The target is shikimate kinase from Clostridium.

Target sequence: MDNLILVGMPCSGKTTVGQILAEKIKMEFFDSDDYIKSKTQKSIEDIFSEYGEGYFRELERDVILDEISVFHNTIVSTGGGMPTKFDNMERLKKCGTVIYLKNTVENLNERLDRKNRPLFKDPNAIKTLEELLNTRNSIYEKADIIIDCASATPEEICDKILVSINSMNIHF

Starting binder: REEKFKKILKRFAKNAKTEDTLWELLLEFVLDLYEDDEYDEDDEEEDEALELLEKLFIEVFEEFKEEQKKKKKQ

Folding the sequences together gives this model.
């Protein structure tokens, strides 16, 4: 499989980096969340409201099974939760080279807590969020390539990806 | 938006067996909402959505705790 599949936390730059990379190496670009919204004609919020989280996770799995699995020369940006459900990380690794864009969780925490909200100061919320992020990180760490994105621009991240791909003799 | 959040949170409360699971369902939903990798420090819609979600979750969570107490008495 000649696809590149980007995984990572929210705000890790998957879509931005994926678009830049696709232009640089002349590959197609696919965003799984955009695809789900276009196919269903519903926002993620609408899907959760009308059908629940479980249905959304089944849609994510179906995108892998029905769409990504038959892609060629495509860069895929995945939703943050997609690799973490079912056996999806293993499925993605069979569809292409999985690249973890590893960023700091501090940016996400700052975004969630920037207005000093009481909910996100609750000790149970803090504990649960840390456990959730640690669990997601352990799954993303199973990627074929791990890119340290700390303090890097999207262009620098793309360059790191290209160096790693070349060193592994991955052909397109 | 308020009615959608209420419906989502009440479904979380219906499906959760513990307080920890309810927190996990909420926080995973928040992470899914912030899947957009374009960050805007002045995004007032995101702030308003989180504020609304926080208000509604507090109400749902208190009801959840009361229902758990009733179940333990039986």
């Amino acid at each position: 499989m000649d696809n590149l599949i980007l995984v990572g936390m929210p705000c890790s730059g998957k879509t931005t980096v994926g678009q830049i990379l696709a232009e640089k190496i002349k590959m197609e670009f696919f965003d799984s969340d955009d695809y789900i919204k276009s196919k269903t004609q519903k926002s993620i919020e609408d899907i959760f409201s009308e059908y629940g989280e479980g249905y959304f996770r089944e849609l994510e799995r179906d995108v892998i099974l029905d769409e990504i699995s038959v892609f060629h020369n495509t860069i895929v940006s995945t939703g943050g939760g997609m690799p973490t459900k079912f056996d999806n990380m293993e499925r993605l690794k069979k569809c292409g080279t999985v690249i973890y864009l590893k960023n700091t969780v501090e940016n996400l925490n700052e975004r969630l807590d920037r207005k000093n909200r009481p909910l996100f100061k609750d000790p149970n919320a803090i504990k649960t969020l840390e456990e959730l992020l640690n669990t997601r990180n352990s799954i993303y760490e199973k990627a074929d390539i791990i890119i340290d994105c700390a303090s890097a621009t999207p262009e620098e991240i793309c360059d790191k990806i290209l160096v790693s791909i070349n060193s592994m003799n991955i052909h397109f | 938006r308020e009615e959608k959040f209420k419906k989502i949170l009440k479904r979380f409360a219906k499906n959760a067996k513990t307080e920890d699971t309810l927190w996990e369902l909420l926080l995973e939903f928040v992470l899914d909402l912030y899947e957009d990798d374009e960050y805007d420090e002045d995004d007032e819609e995101e702030d308003e959505a989180l504020e609304l979600l926080e208000k509604l979750f507090i109400e749902v969570f208190e009801e959840f705790k009361e229902e758990q107490k009733k179940k333990k008495k039986q």

Every structure here is computed, and every verdict on binding is a prediction from the modeled interface, not a measurement.

## Variant 1

Problem: The binder's R1 forms a salt bridge with target E45. Its W23, on helix 2, rests against target L119, D122, N124, A125 and T128, while K71 makes no lasting contact. What follows from R to M at position 1, W to Y at 23 and K to R at 71?

Solution: The variant is predicted to bind worse, so the start remains the running best. Y23 hydrogen-bonds to target D122, but uncharged M1 loses the salt bridge, a possible cause.

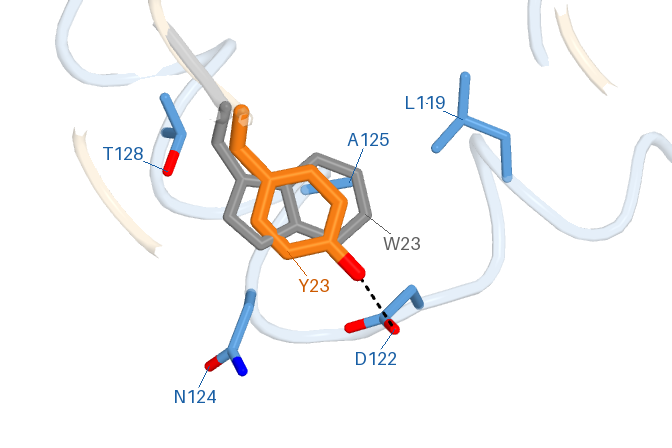
W to Y at position 23, old side chain gray and new orange, with target L119, D122 and T128 in blue. Here and below, any dashes link polar atoms that lie close in one sampled model; some don't hold up in repeat predictions, and the text doesn't count them.

## Variant 2

Problem: Binder Y39 leans on target R111, and E54, on helix 3, hydrogen-bonds to target L119's backbone. What about W to Y at position 23, Y to R at 39 and E to V at 54?

Solution: The combination is computed to be unfavorable. R39 pairs with target D34 but nears positive K37. V54 cannot make the hydrogen bond, which may matter.

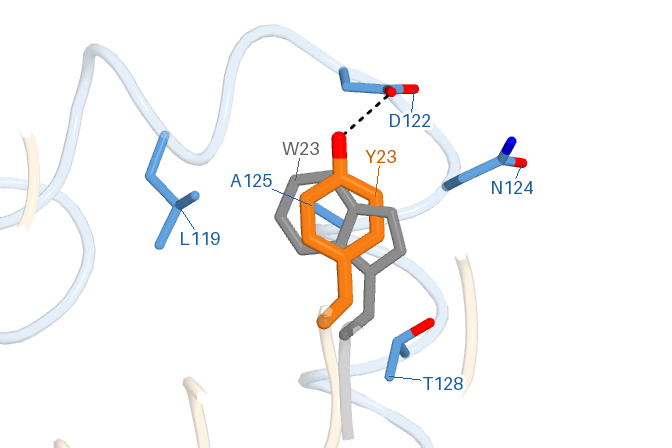
W to Y at position 23, with target L119, D122 and A125.

## Variant 3

Problem: On helix 1, binder K4 pairs with target D46; on helix 2, F29 touches target F48. How do K to Y at position 4, F to I at 29 and E to K at 54 fare?

Solution: Predicted binding is far worse. No reliable pose emerges, so contacts cannot explain why.

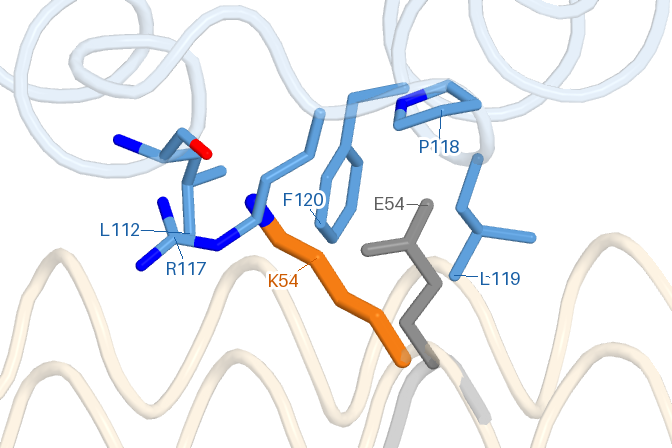
E to K at position 54, overlaid on the earlier pose, with target R117 and L119.

## Variant 4

Problem: Binder L31 nestles against target P10, L108 and L132, E38 grazes target T16 and R111, and D47 pairs with target K115 and R117. What comes of L to H at position 31, E to D at 38 and D to W at 47?

Solution: These mutations are computed to be strongly unfavorable. H31 retains only target P10, and W47 forms neither salt bridge. Both losses plausibly contribute.

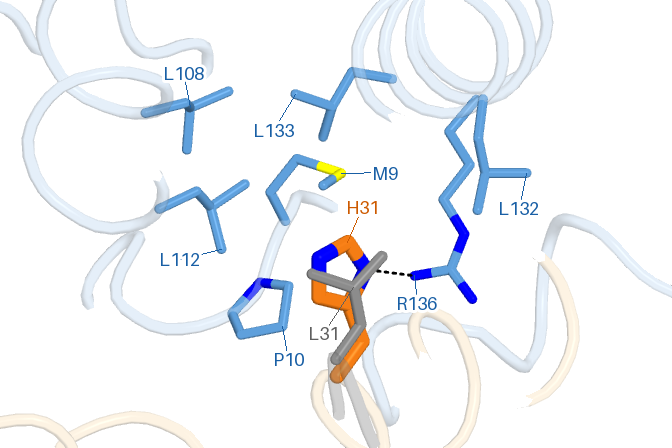
L to H at position 31, with target P10, L108 and L132.

## Variant 5

Problem: Beside L31, binder D32 pairs with target R57, while D43 has no stable partner. What about L to Q at position 31, D to G at 32 and D to K at 43?

Solution: The variant is predicted to bind much worse, and its pose shifts. Polar Q31 only brushes target P10 and C11, probably a poor substitute for leucine. G32 loses the salt bridge and may loosen the helix.

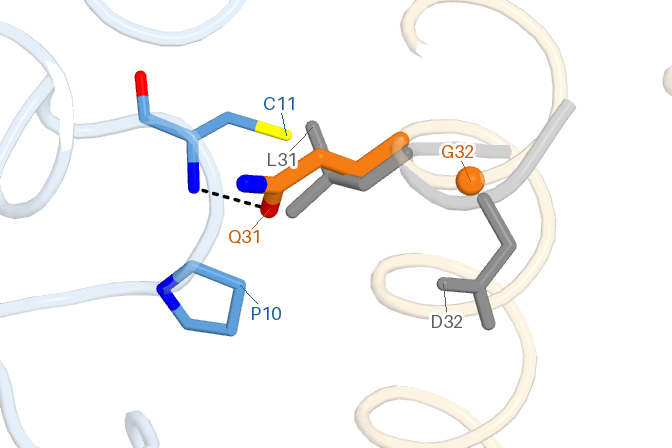
L to Q at position 31 and D to G at 32, old binder overlaid on the new pose, with target P10 and C11.

## Variant 6

Problem: Binder K4 and D47 both form salt bridges, and Y34 skims target P10 and R111. How do K to Y at position 4, Y to D at 34 and D to K at 47 fare?

Solution: Computed binding falls sharply, in a different pose. Y4 and K47 lose contact, and binder D34 takes over target K115 and R117. Moving the negative charge may encourage this rearrangement.

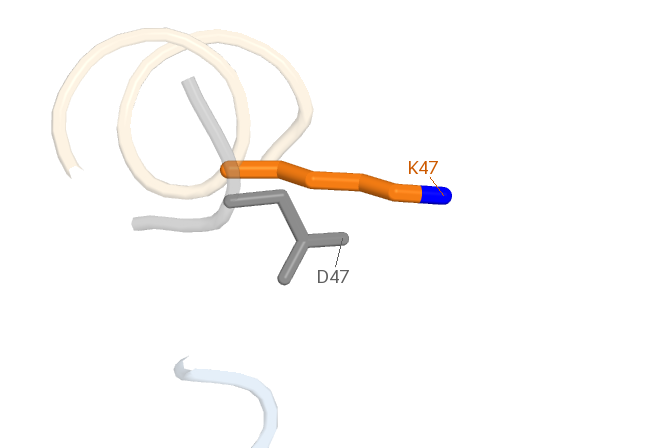
D to K at position 47, old binder overlaid on the new pose, with no target residue close enough to draw.

## Variant 7

Problem: Binder R1 meets target E45, and F29 meets target F48. What happens with R to L at position 1 and F to L at 29?

Solution: The pair is computed to be very unfavorable. L29 still reaches F48, but L1 loses the salt bridge and binder F12 slips off F48. Weaker anchoring around these two target residues may be responsible.

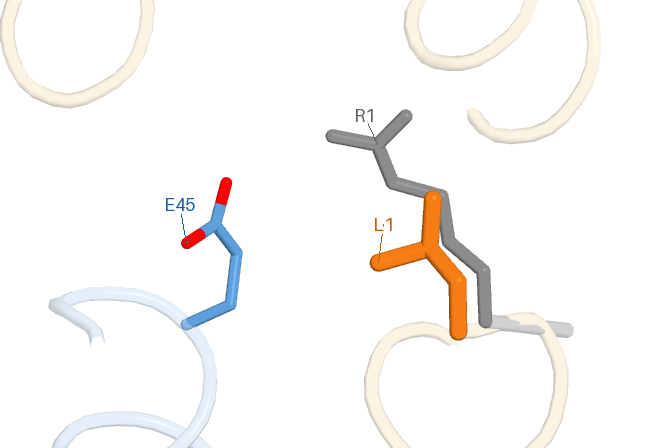
R to L at position 1, with target E45.

## Variant 8

Problem: Binder R11 hydrogen-bonds to the backbone of target F48 and S49. Binder E35 pairs with target K14 and hydrogen-bonds to G80's backbone. What about R to P at position 11 and E to I at 35?

Solution: The variant is predicted to bind worse. P11 loses contact, and I35 lies against target L112, K115 and F120 instead. Neither replaces the polar bonds, and proline may also disturb helix 1.

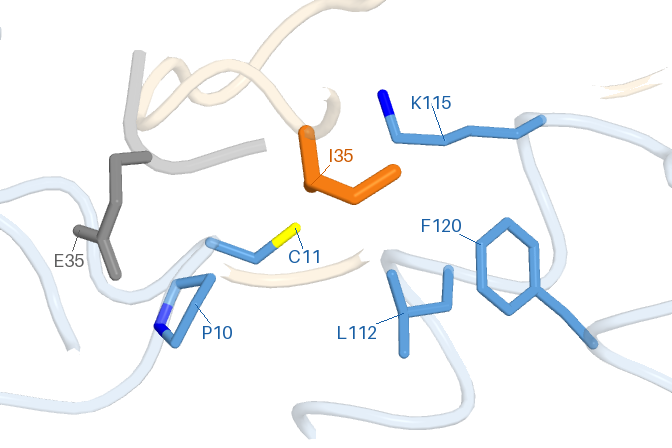
E to I at position 35, old binder overlaid on the new pose, with target L112, K115 and F120.

## Variant 9

Problem: On helix 3, binder E46 pairs with target R111, and D47 with target K115 and R117. What follows from R to M at position 1, E to R at 46 and D to K at 47?

Solution: Predicted binding is much worse, and the pose changes. M1 loses contact, while R46 and K47 approach target R117 and K121, respectively. Repulsion between positive charges is a likely factor.

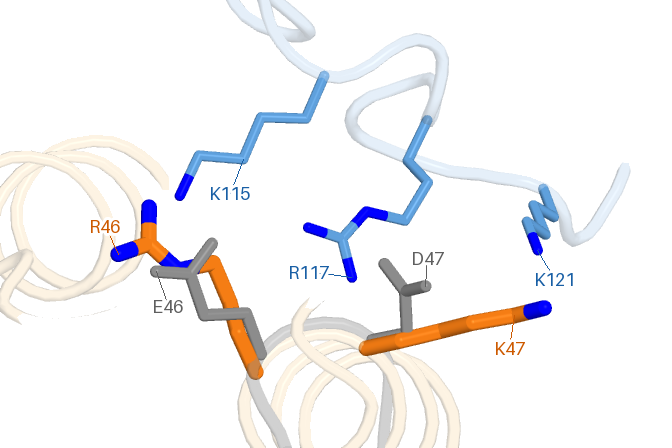
E to R at position 46 and D to K at 47, old binder overlaid on the new pose, with target K115, R117 and K121.

## Variant 10

Problem: Binder D37 hydrogen-bonds to the backbone of target K14, T15 and T16. How does D to T at position 37 fare alongside W to Y at 23?

Solution: Predicted binding is about the same, and the start stays the running best. T37 loses those bonds, perhaps offset by Y23 bonding to target D122 and binder D36 pairing with target K37.

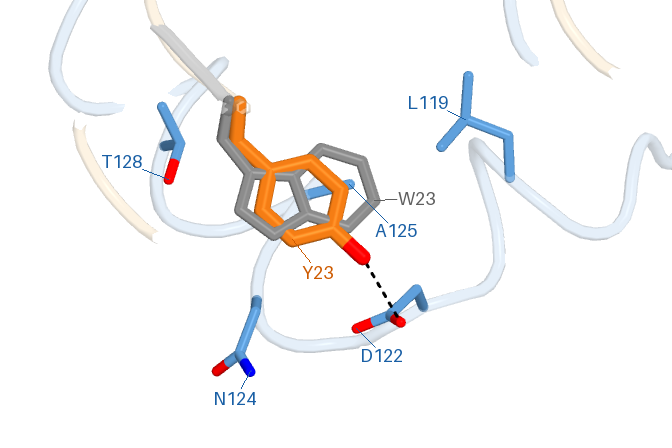
W to Y at position 23, with target D122, N124 and T128.

## Variant 11

Problem: Binder L27, on helix 2, sits against target F120, A125, T128 and L129. What comes of W to Y at position 23, L to F at 27 and Y to R at 39?

Solution: This variant is predicted to bind better and becomes the running best. F27 adds target L119 to its contacts, Y23 hydrogen-bonds to D122, and R39 only grazes R111. The larger ring plausibly fills this hydrophobic patch better, though no variant tests it alone.

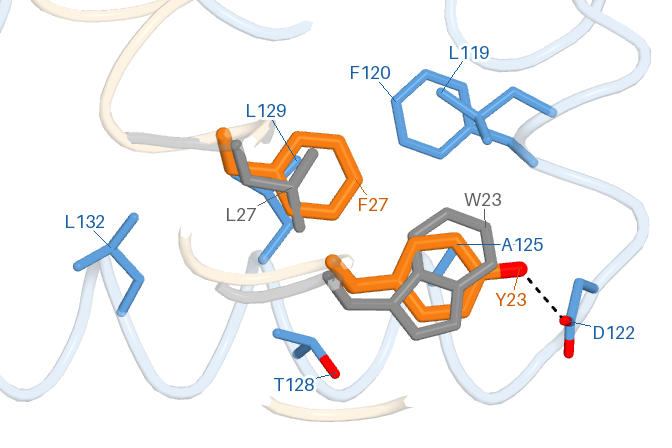
W to Y at position 23 and L to F at 27, with target L119, F120, D122 and L129.

## Variant 12

Problem: Binder I8, on helix 1, touches target F48 and S49, and E51 skims target R117. What about R to M at position 1, I to V at 8 and E to D at 51?

Solution: The set is computed to be highly unfavorable, with a shifted pose. D51 pairs with R117, but V8 keeps only F48, and binder positions 1 and 4 lose their salt bridges. Helix 1 seems to lose its footing.

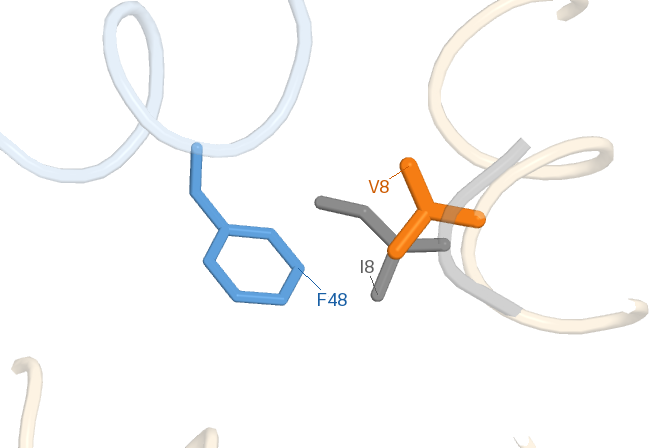
I to V at position 8, old binder overlaid on the new pose, with target F48.

## Variant 13

Problem: Binder R1, Y23 and F29 engage target E45, D122 and F48, respectively. How do R to Y at position 1, Y to V at 23 and F to L at 29 fare?

Solution: The variant is predicted to bind far worse. Without a trustworthy pose, the cause stays open.

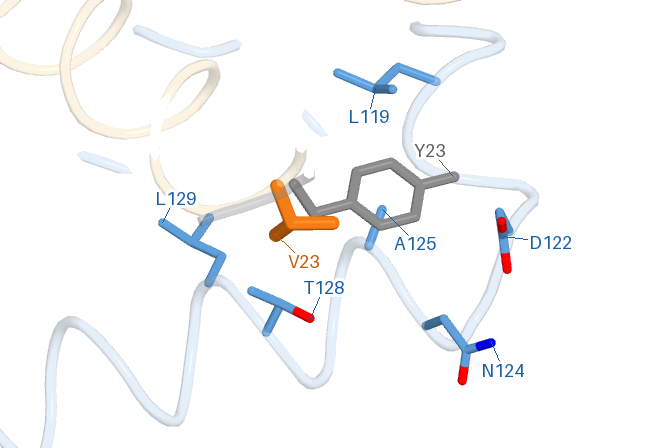
Y to V at position 23, overlaid on the earlier pose, with target L119, D122 and T128.

## Variant 14

Problem: On helix 2, binder Y34 only skims target P10 and R111. Binder D36 pairs with target K37 but lies near target D31, D33 and D34. What happens with Y to M at position 34 and D to Q at 36?

Solution: The pair is computed to be favorable and joins the running best. M34 settles against target L108, R111 and L112, and Q36 hydrogen-bonds to target I44's backbone. Flexible methionine probably fits better, and neutral glutamine likely eases repulsion, but their contributions cannot be separated.

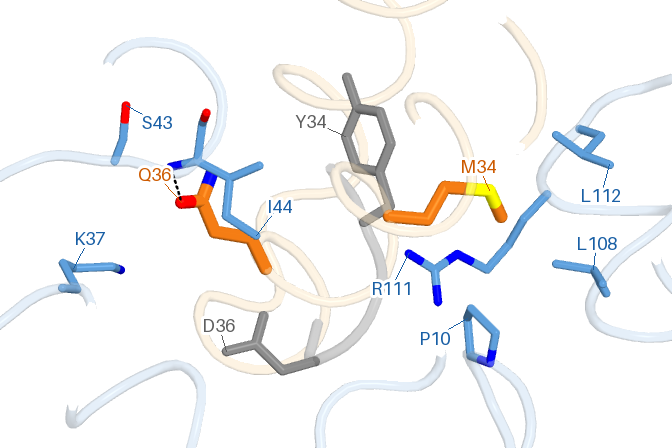
Y to M at position 34 and D to Q at 36, with target I44, L108, R111 and L112.

## Variant 15

Problem: Binder L31 contacts target P10, L108, L132 and R136, and R39 now pairs with target D31 and D34. What about L to R at position 31 and R to T at 39?

Solution: Predicted binding drops steeply. R31 keeps only P10 and faces positive target R57 and R136, while T39 loses contact. Again, position 31 appears to need a hydrophobic side chain.

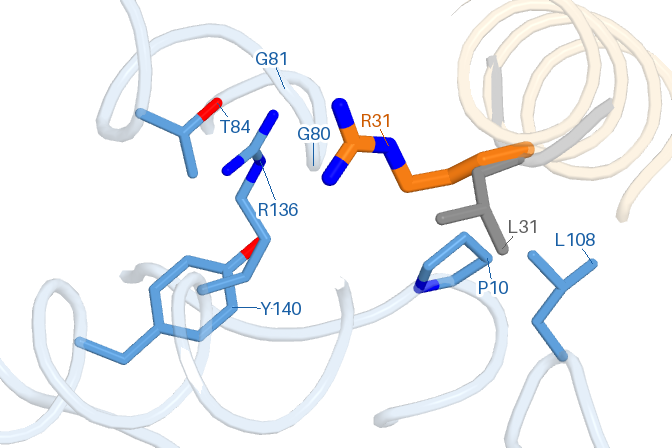
L to R at position 31, with target P10, L108 and R136.

## Variant 16

Problem: Binder I8 touches target E45, F48 and S49, while E24 brushes target T128 and L132. What follows from I to T at position 8 and E to L at 24?

Solution: The mutations are computed to be roughly neutral and are not kept. T8 retains F48 and hydrogen-bonds to S49's backbone, and L24 leans on L132, perhaps balancing the lost packing.

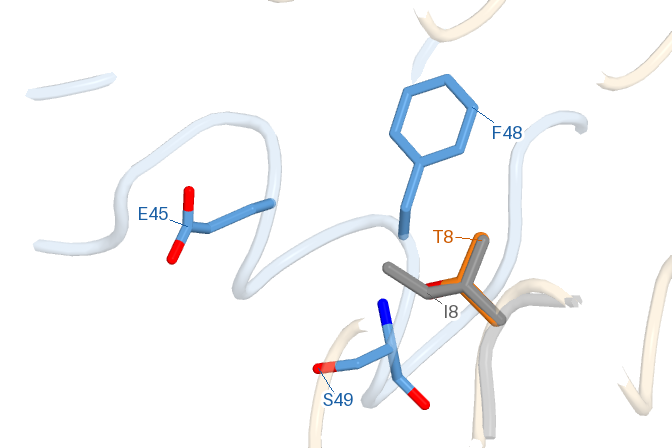
I to T at position 8, with target E45, F48 and S49.

## Variant 17

Problem: Binder F12 rests on target F48. Binder D32 touches target I44 and pairs with R57, near negative E60. How do F to I at position 12 and D to V at 32 fare?

Solution: Predicted binding is essentially unchanged, so the running best stands. I12 loses contact, but V32 meets target I44 and F48, possibly compensating for that and the lost salt bridge.

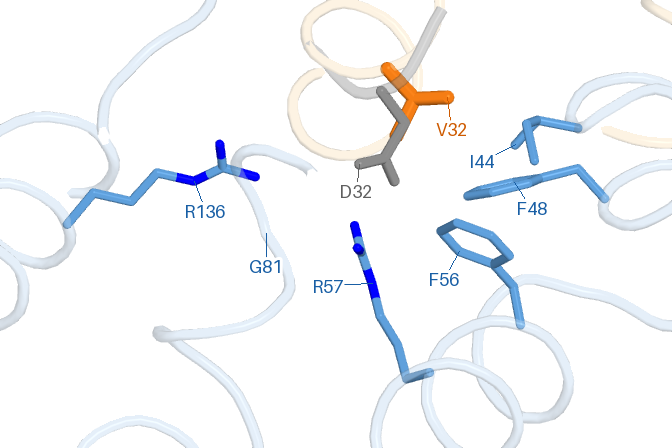
D to V at position 32, with target I44, F48 and R57.

## What this target wants

The best design overall is variant 14, which carries Y23, F27, M34, Q36 and R39 and is predicted to bind better than the start.

Final binder: REEKFKKILKRFAKNAKTEDTLYELLFEFVLDLMEQDERDEDDEEEDEALELLEKLFIEVFEEFKEEQKKKKKQ

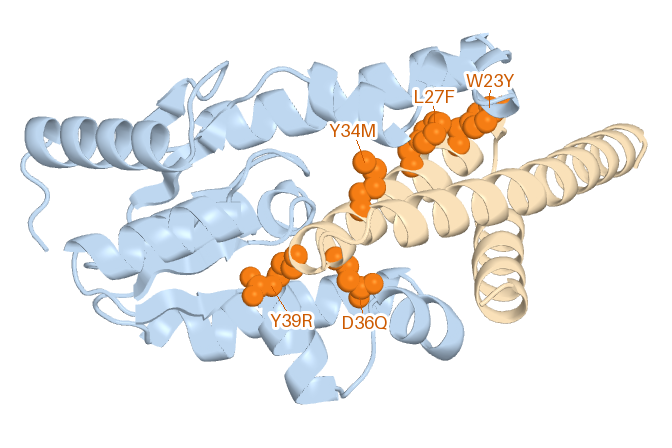
The final complex, target pale blue and binder pale orange, with side chains changed from the start as orange spheres.

The predictions favor a hydrophobic face on helix 2: aromatics at binder positions 23 and 27 against target L119 to L129, leucine at 31 against target P10, L108 and L132, and methionine at 34 against target L108 and L112. They also favor keeping binder F29 on target F48, and a neutral hydrogen-bonding side chain at 36, near the target's aspartates.

Around that core, the predicted interface pairs binder R1, K4 and R39 with target acids, and binder E35, E46 and E54 with target K14, R111 and R117. Binder R11 holds the target backbone. Positions 8, 12, 24, 32 and 37 look more tolerant.

The predictions discourage polar or charged residues at binder position 31, removing the charge at 1 or 4, and placing positive charges on helix 3 opposite the target's basic residues. Since the mutations all came in groups, each single-position preference remains an inference.